Student: Here are the two sequences.

The target, a YmaF family protein from Paenibacillus: MDKESAMPQQKVREQPAHAHFYRAVTSVSLGHSHILEFYVYPANGDAYDGHQHNYQGHTMVNRGHFHRVIGTTGPAIPLPDGSHIHEVYDRVDDEPFSFQGGYYSTETGIPRHEHTFEGPTGPGIGYWPPGW

The starting binder, a nanobody numbered sequentially along its chain: QVQLQESGGGLVQAGGSLRLSCAASAALSSIDIIGWYRQAPGKERAAAAAASSRTGPSAADSVKGRFTISRDNAKNTVYLQMNSLKPEDTAVYYCAALVFDGVYRLYWGQGTQVTVSS

Co-folded model of the target and the binder:
Amino acid sequence: MDKESAMPQQKVREQPAHAHFYRAVTSVSLGHSHILEFYVYPANGDAYDGHQHNYQGHTMVNRGHFHRVIGTTGPAIPLPDGSHIHEVYDRVDDEPFSFQGGYYSTETGIPRHEHTFEGPTGPGIGYWPPGW
Amino acid sequence: QVQLQESGGGLVQAGGSLRLSCAASAALSSIDIIGWYRQAPGKERAAAAAASSRTGPSAADSVKGRFTISRDNAKNTVYLQMNSLKPEDTAVYYCAALVFDGVYRLYWGQGTQVTVSS
Repeated sequence: MDKESAMPQQKVREQPAHAHFYRAVTSVSLGHSHILEFYVYPANGDAYDGHQHNYQGHTMVNRGHFHRVIGTTGPAIPLPDGSHIHEVYDRVDDEPFSFQGGYYSTETGIPRHEHTFEGPTGPGIGYWPPGW
Repeated sequence: QVQLQESGGGLVQAGGSLRLSCAASAALSSIDIIGWYRQAPGKERAAAAAASSRTGPSAADSVKGRFTISRDNAKNTVYLQMNSLKPEDTAVYYCAALVFDGVYRLYWGQGTQVTVSS
């Protein structure tokens, strides 16, 4: 791992840890959809190295339940201004859950079902300015 | 939804110039990043130049000094001025816009062919 100072035109820094904001509305299943919103886990990388980010979370509640998600973005896609994004294409876990006063468990009144979600992240954040 | 319409492509001799236009159906101030990609035959689509609503114009290293991006906010249009064209600039040029309106979306135009003959 090579650490040069942060600044324009660093070519070997590798380097800066960053994350991306992601928000989607899932596909409709059983007459409803969910909102999904998270920051992907931080990773080192730049627009041209093909790096990916892991993510984990759950949808917002709709119709009395939510779904868990875990996955990995597509590789970095350069934007012309030197920033980058990642495409996401995935599906939620098919098990519906509801919150139970400090934890969650399967919502047995709702059948298992899937939703898909897709779309890009926003641009990277966290290496402008240095450190995070 | 944002629609993007490119124009200005064509055939030009090496050393020549072309100006591409991309008209957007939304105000440029509502677009986070708008810019140009190109795809040469048998290659993947690659960034060529951009104008960002937040950071201003930029250009990819491979075309720096030869391509200049500009905008006309009143016409919701960005331009790509391409000078000193080389045969390796031959590609379909796509306008693309990254927009956040509750989710991020990347919108693409249909592309315009640029062919640079030697």

Where do they meet?

Tutor: The target offers strand residues, including F21, R23, A24 and I85, and two loop stretches, around P80 and D81 and from T121 to P123. The binder's CDR1, CDR2 and framework gather around the first stretch, with its Y37 hydrogen bonding to the backbone of target P78. CDR3 covers the strands and the second stretch. All structures and outcomes here are computed rather than measured, so real binding may differ.

Student: With that binder as the baseline, what would you expect from S58T and D101R together?

Tutor: Expect roughly unchanged binding. In CDR2, S58 hydrogen bonds to the backbone of target P80, while T58 only grazes P80 and D81 here. Position 101 in CDR3 has no lasting target contact with either charge, which may be why the reversal is tolerated. Neither mutation is kept.

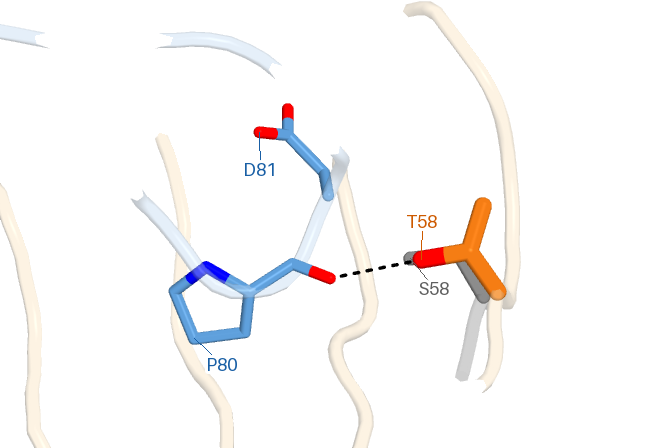
S58T beside target P80 and D81, with the old side chain gray, the new one orange and target residues blue. Here and below, any dashes link polar atoms that lie close in one sampled model; only those that persist from model to model count as bonds in the text.

Student: True or false: F100L would boost affinity.

Tutor: False; predicted affinity falls sharply. F100 in CDR3 rests against target F21, and with leucine the model cannot place the binder reliably. Leucine is still hydrophobic, so the likely loss is the broad, flat face that one aromatic ring offers another.

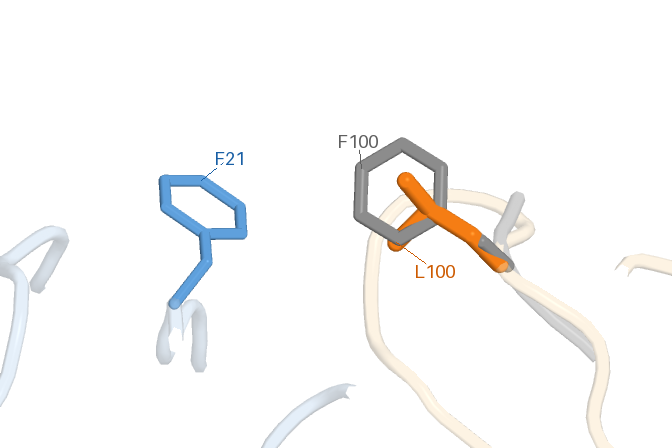
F100L beside target F21.

Student: Pick the word for L98N: stronger or weaker?

Tutor: Weaker, by a wide predicted margin. L98 in CDR3 lies against target I85 and P123, and the variant has no dependable binding position. Asparagine is similar in size, but those nonpolar side chains probably leave its amide without hydrogen bond partners.

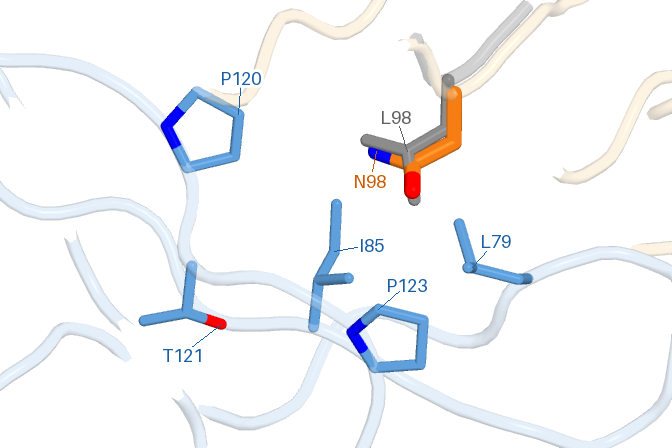
L98N among target L79, I85, P120, T121 and P123.

Student: Should G35A bind worse than the baseline?

Tutor: Yes, far worse in the prediction. G35 in CDR1 just brushes target P80, and with alanine no convincing complex forms. I infer that there is too little room here even for a methyl group.

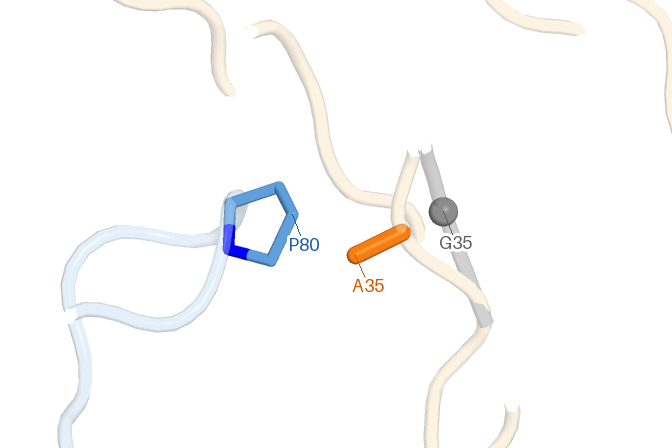
G35A near target P80, with the variant laid onto the baseline's pose.

Student: Would I33Y with F100K make a stronger or a weaker candidate?

Tutor: Much weaker, the model suggests. I33 in CDR1 sits against target D81, and F100 against target F21, but the variant's placement is uncertain. Lysine removes a ring already shown to matter, while tyrosine adds bulk. This pair cannot tell us how much each costs.

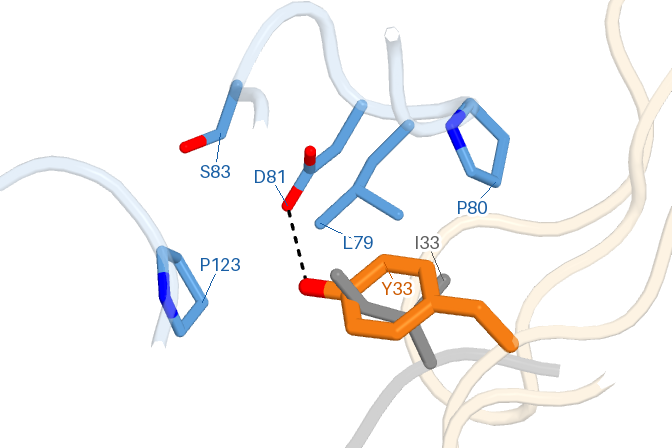
I33Y among target L79, P80, D81, S83 and P123.

Student: Would the binder do better or worse after T55N and L98D?

Tutor: Far worse, by prediction, with no reliable pose. T55 in CDR2 only skims target D81, whereas L98 covers target I85 and P123. Burying a charge on that nonpolar patch is the likelier problem, consistent with L98N, though T55N is not separated out.

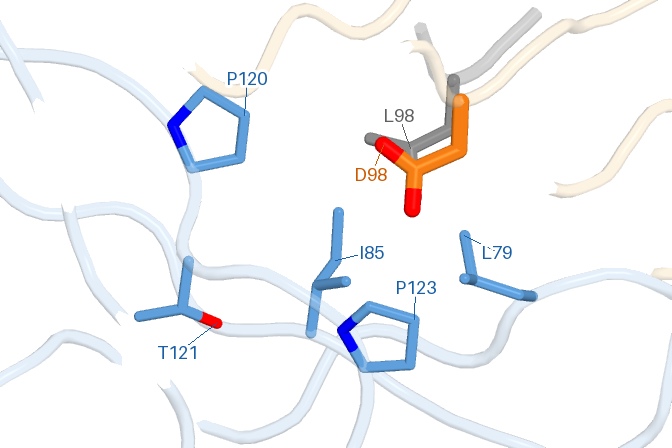
L98D among target L79, I85, P120, T121 and P123.

Student: What would you expect from I33W?

Tutor: Expect much weaker binding. Isoleucine fits against target D81, but with tryptophan the model finds no trustworthy arrangement. The rigid double ring may be too large to sit beside that loop.

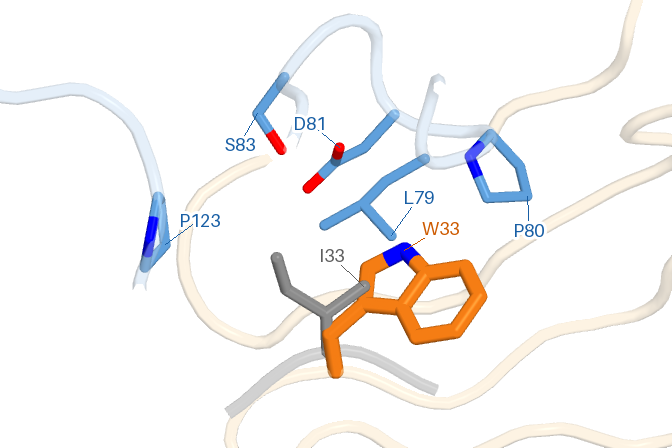
I33W among target L79, P80, D81, S83 and P123.

Student: True or false: V103Y with L106M would raise affinity.

Tutor: False; predicted affinity stays about level. Both are in CDR3. V103 touches target R23 and A24, and tyrosine extends that to V25. L106 grazes target I85 and P120, while methionine settles on target L79. Binder Y104 also picks up target F21. The added contact brings no clear benefit, so the baseline is still the starting design.

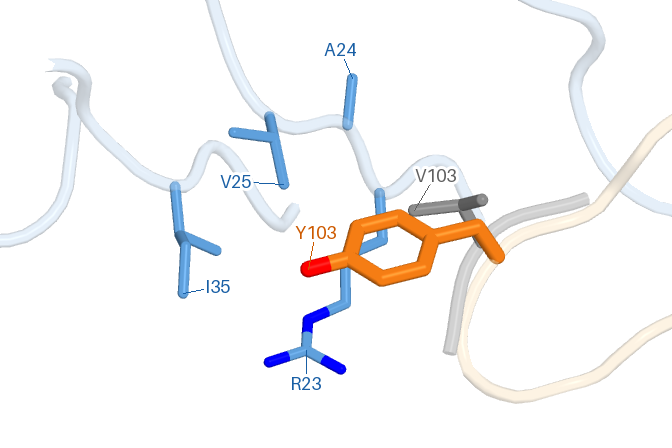
V103Y beside target R23, A24, V25 and I35.

Student: Stronger or weaker for S58T with F100Y?

Tutor: Stronger, as modelled, and this becomes the baseline. T58 keeps serine's hydrogen bond to the backbone of target P80, and Y100 keeps a ring against target F21. Both preserve the useful chemistry, but the unchanged contacts don't explain the gain, and neither mutation can take the credit alone.

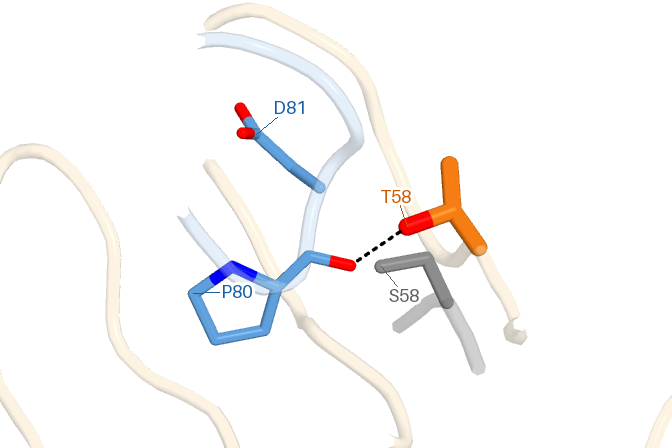
S58T beside target P80 and D81.

Student: Should S52G with Y104L bind worse than this new baseline?

Tutor: Yes, the prediction is far worse, and the binder has no settled position. S52 in CDR2 contacts target D81, while Y104 in CDR3 spreads across target P120, T121, G122 and P123. Rings pair well with prolines and flat backbone, which leucine probably covers poorly. Glycine may also loosen CDR2, so either could contribute.

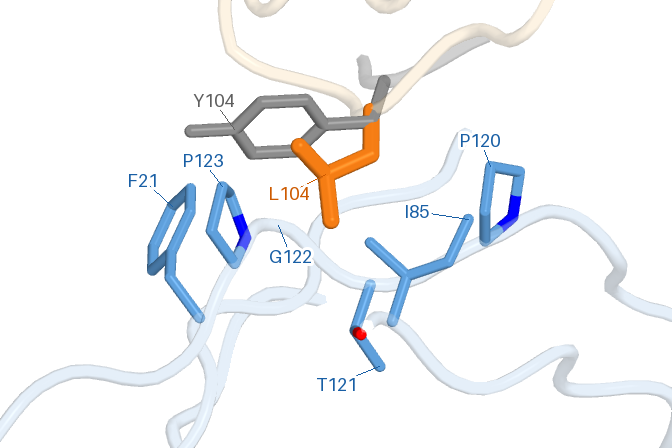
Y104L near target F21, I85 and P120 through P123, with the variant laid onto the baseline's pose.

Student: Would S52F make a stronger or a weaker candidate?

Tutor: Much stronger, the model suggests, so it joins S58T and F100Y in the baseline. Serine touches target D81, yet phenylalanine has no consistent target contact. The changes lie nearby: binder A48 and A51 take over on target P80 from A47 and A50, A50 also leaves target D81, and binder Y37 now presses against target P78. The ring may help indirectly, by reseating this part of the binder around the loop.

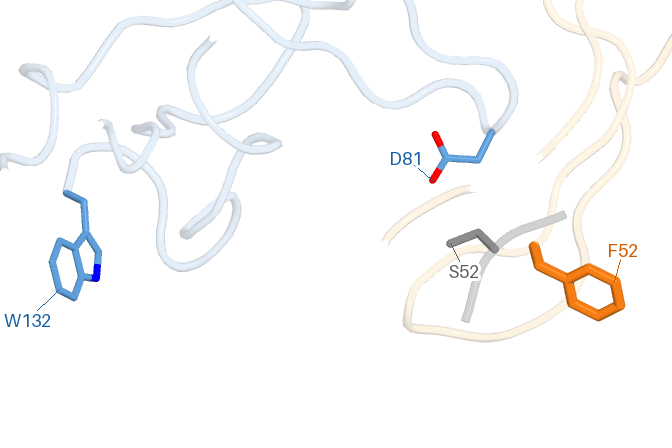
S52F with target D81 and W132.

Student: Better or worse after I33Y on its own?

Tutor: Far worse, by prediction. Isoleucine contacts only target D81, while tyrosine reaches L79, D81 and P123 and hydrogen bonds to D81. Binder V103 gains target R23 too. However, binder A51 loses target D81 and binder L106 loses target L79. As with tryptophan, the bulk may disturb the surrounding fit, here outweighing the new contacts.

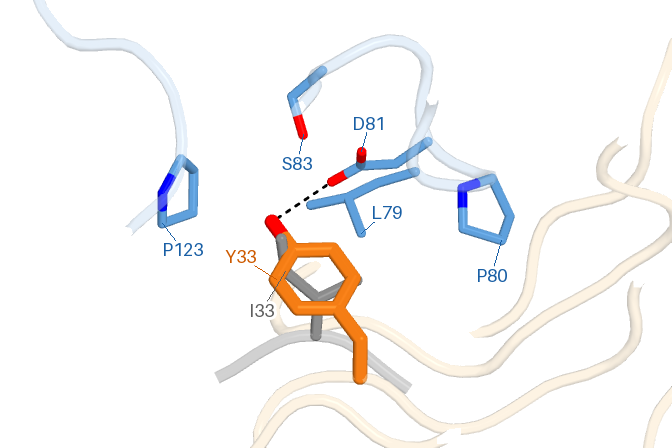
I33Y among target L79, P80, D81, S83 and P123.

Student: What would you expect from reversing the earlier mutation with Y100F?

Tutor: Expect roughly unchanged binding. Either ring lies against target F21, so the hydroxyl seems dispensable in this background. The baseline keeps Y100.

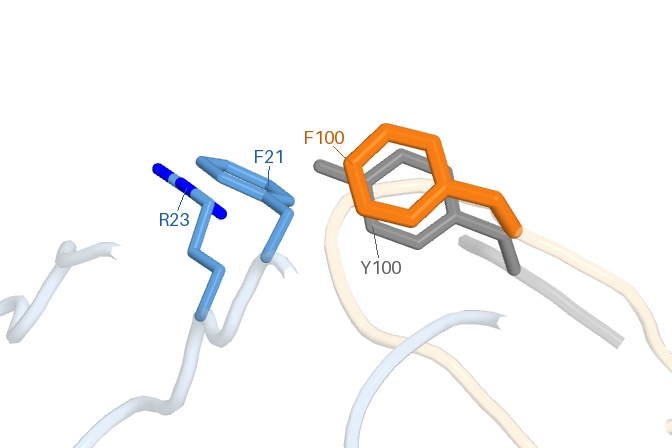
Y100F beside target F21 and R23.

Student: True or false: G35K would boost affinity.

Tutor: False; predicted affinity drops steeply. Glycine's light touch on target P80 gives way to a binder the model cannot position with confidence. If alanine is already too large there, a long, charged lysine is unlikely to fit.

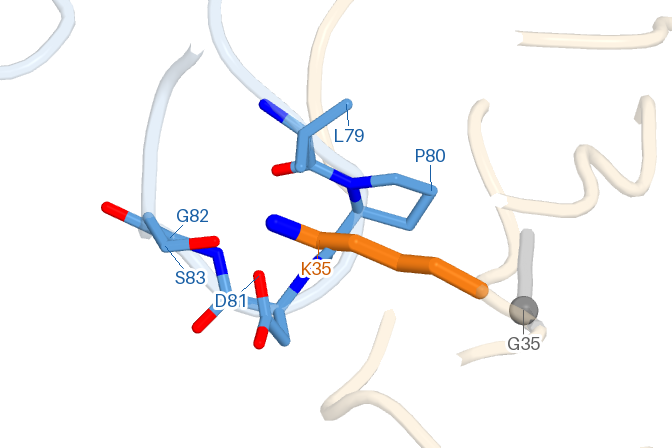
G35K near target L79 through S83, with the variant laid onto the baseline's pose.

Student: Stronger or weaker for S53G with T58D?

Tutor: Much weaker, as modelled, and the binder shifts on the target. S53 in CDR2 rests on target D81, while glycine merely brushes P80. T58, which by now only grazes target D81, becomes an aspartate with no lasting contact. Binder A48, A51 and L106 lose their contacts with target P80, D81 and L79, respectively. Repulsion between the two aspartates or a looser CDR2 could be responsible.

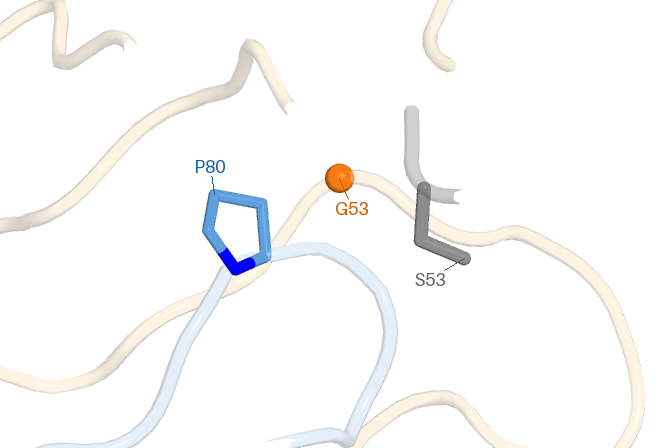
S53G near target P80, with the baseline binder laid onto the new pose.

Student: Should I33H with G102D bind worse than the baseline?

Tutor: Yes, predicted binding is far worse, with no credible pose. Histidine puts another ring where I33 meets target D81. G102 in CDR3 hydrogen bonds through its backbone to target R23. Aspartate might seem a good partner for arginine, but it could strain a backbone shape that glycine allows. The two effects cannot be separated.

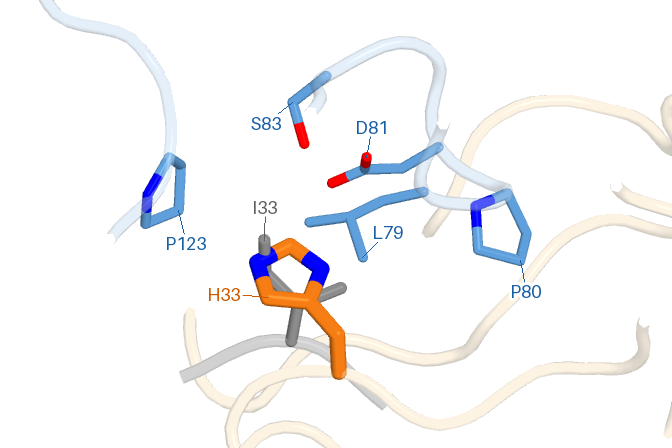
I33H among target L79, P80, D81, S83 and P123.

Student: Which design comes out best overall?

Tutor: The one carrying S52F, S58T and F100Y. It has a confidently modelled interface and is predicted to bind far better than the start.

Its sequence: QVQLQESGGGLVQAGGSLRLSCAASAALSSIDIIGWYRQAPGKERAAAAAAFSRTGPTAADSVKGRFTISRDNAKNTVYLQMNSLKPEDTAVYYCAALVYDGVYRLYWGQGTQVTVSS

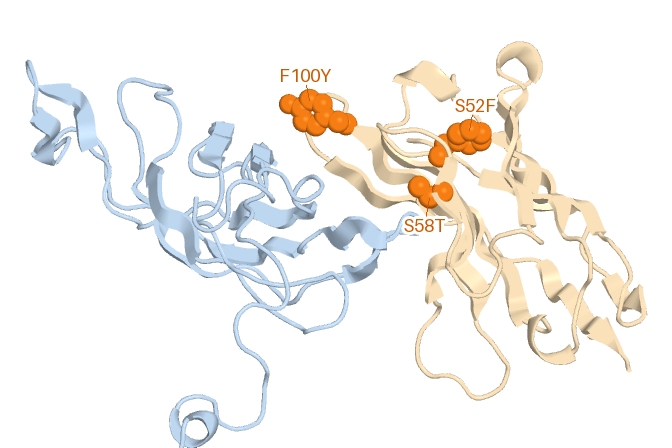
The whole final complex, with the target pale blue, the binder pale orange and side chains that differ from the start as orange spheres.

Student: So what does this target want from a binder?

Tutor: The predictions favor a close fit around the target loop from P78 to D81. On the binder, that means glycine at 35, the compact isoleucine at 33, and small A48, A51 and S53 against the loop, with Y37 hydrogen bonding to the target's backbone. Phenylalanine at 52 is favored, apparently for an indirect effect.

In CDR3, they favor nonpolar leucine at 98 against target I85 and P123, and phenylalanine or tyrosine at 100 against target F21. The best design also retains Y104 across target P120 to P123 and the backbone bond from G102 to target R23, although both positions change only in paired mutations. Positions 101, 103 and 106 appear more forgiving.

The things to avoid are rings at 33, the addition of a side chain at 35, polar or charged groups at 98, and loss of the ring at 100. Extra contacts alone are no reason to expect tighter binding, especially when they displace existing ones.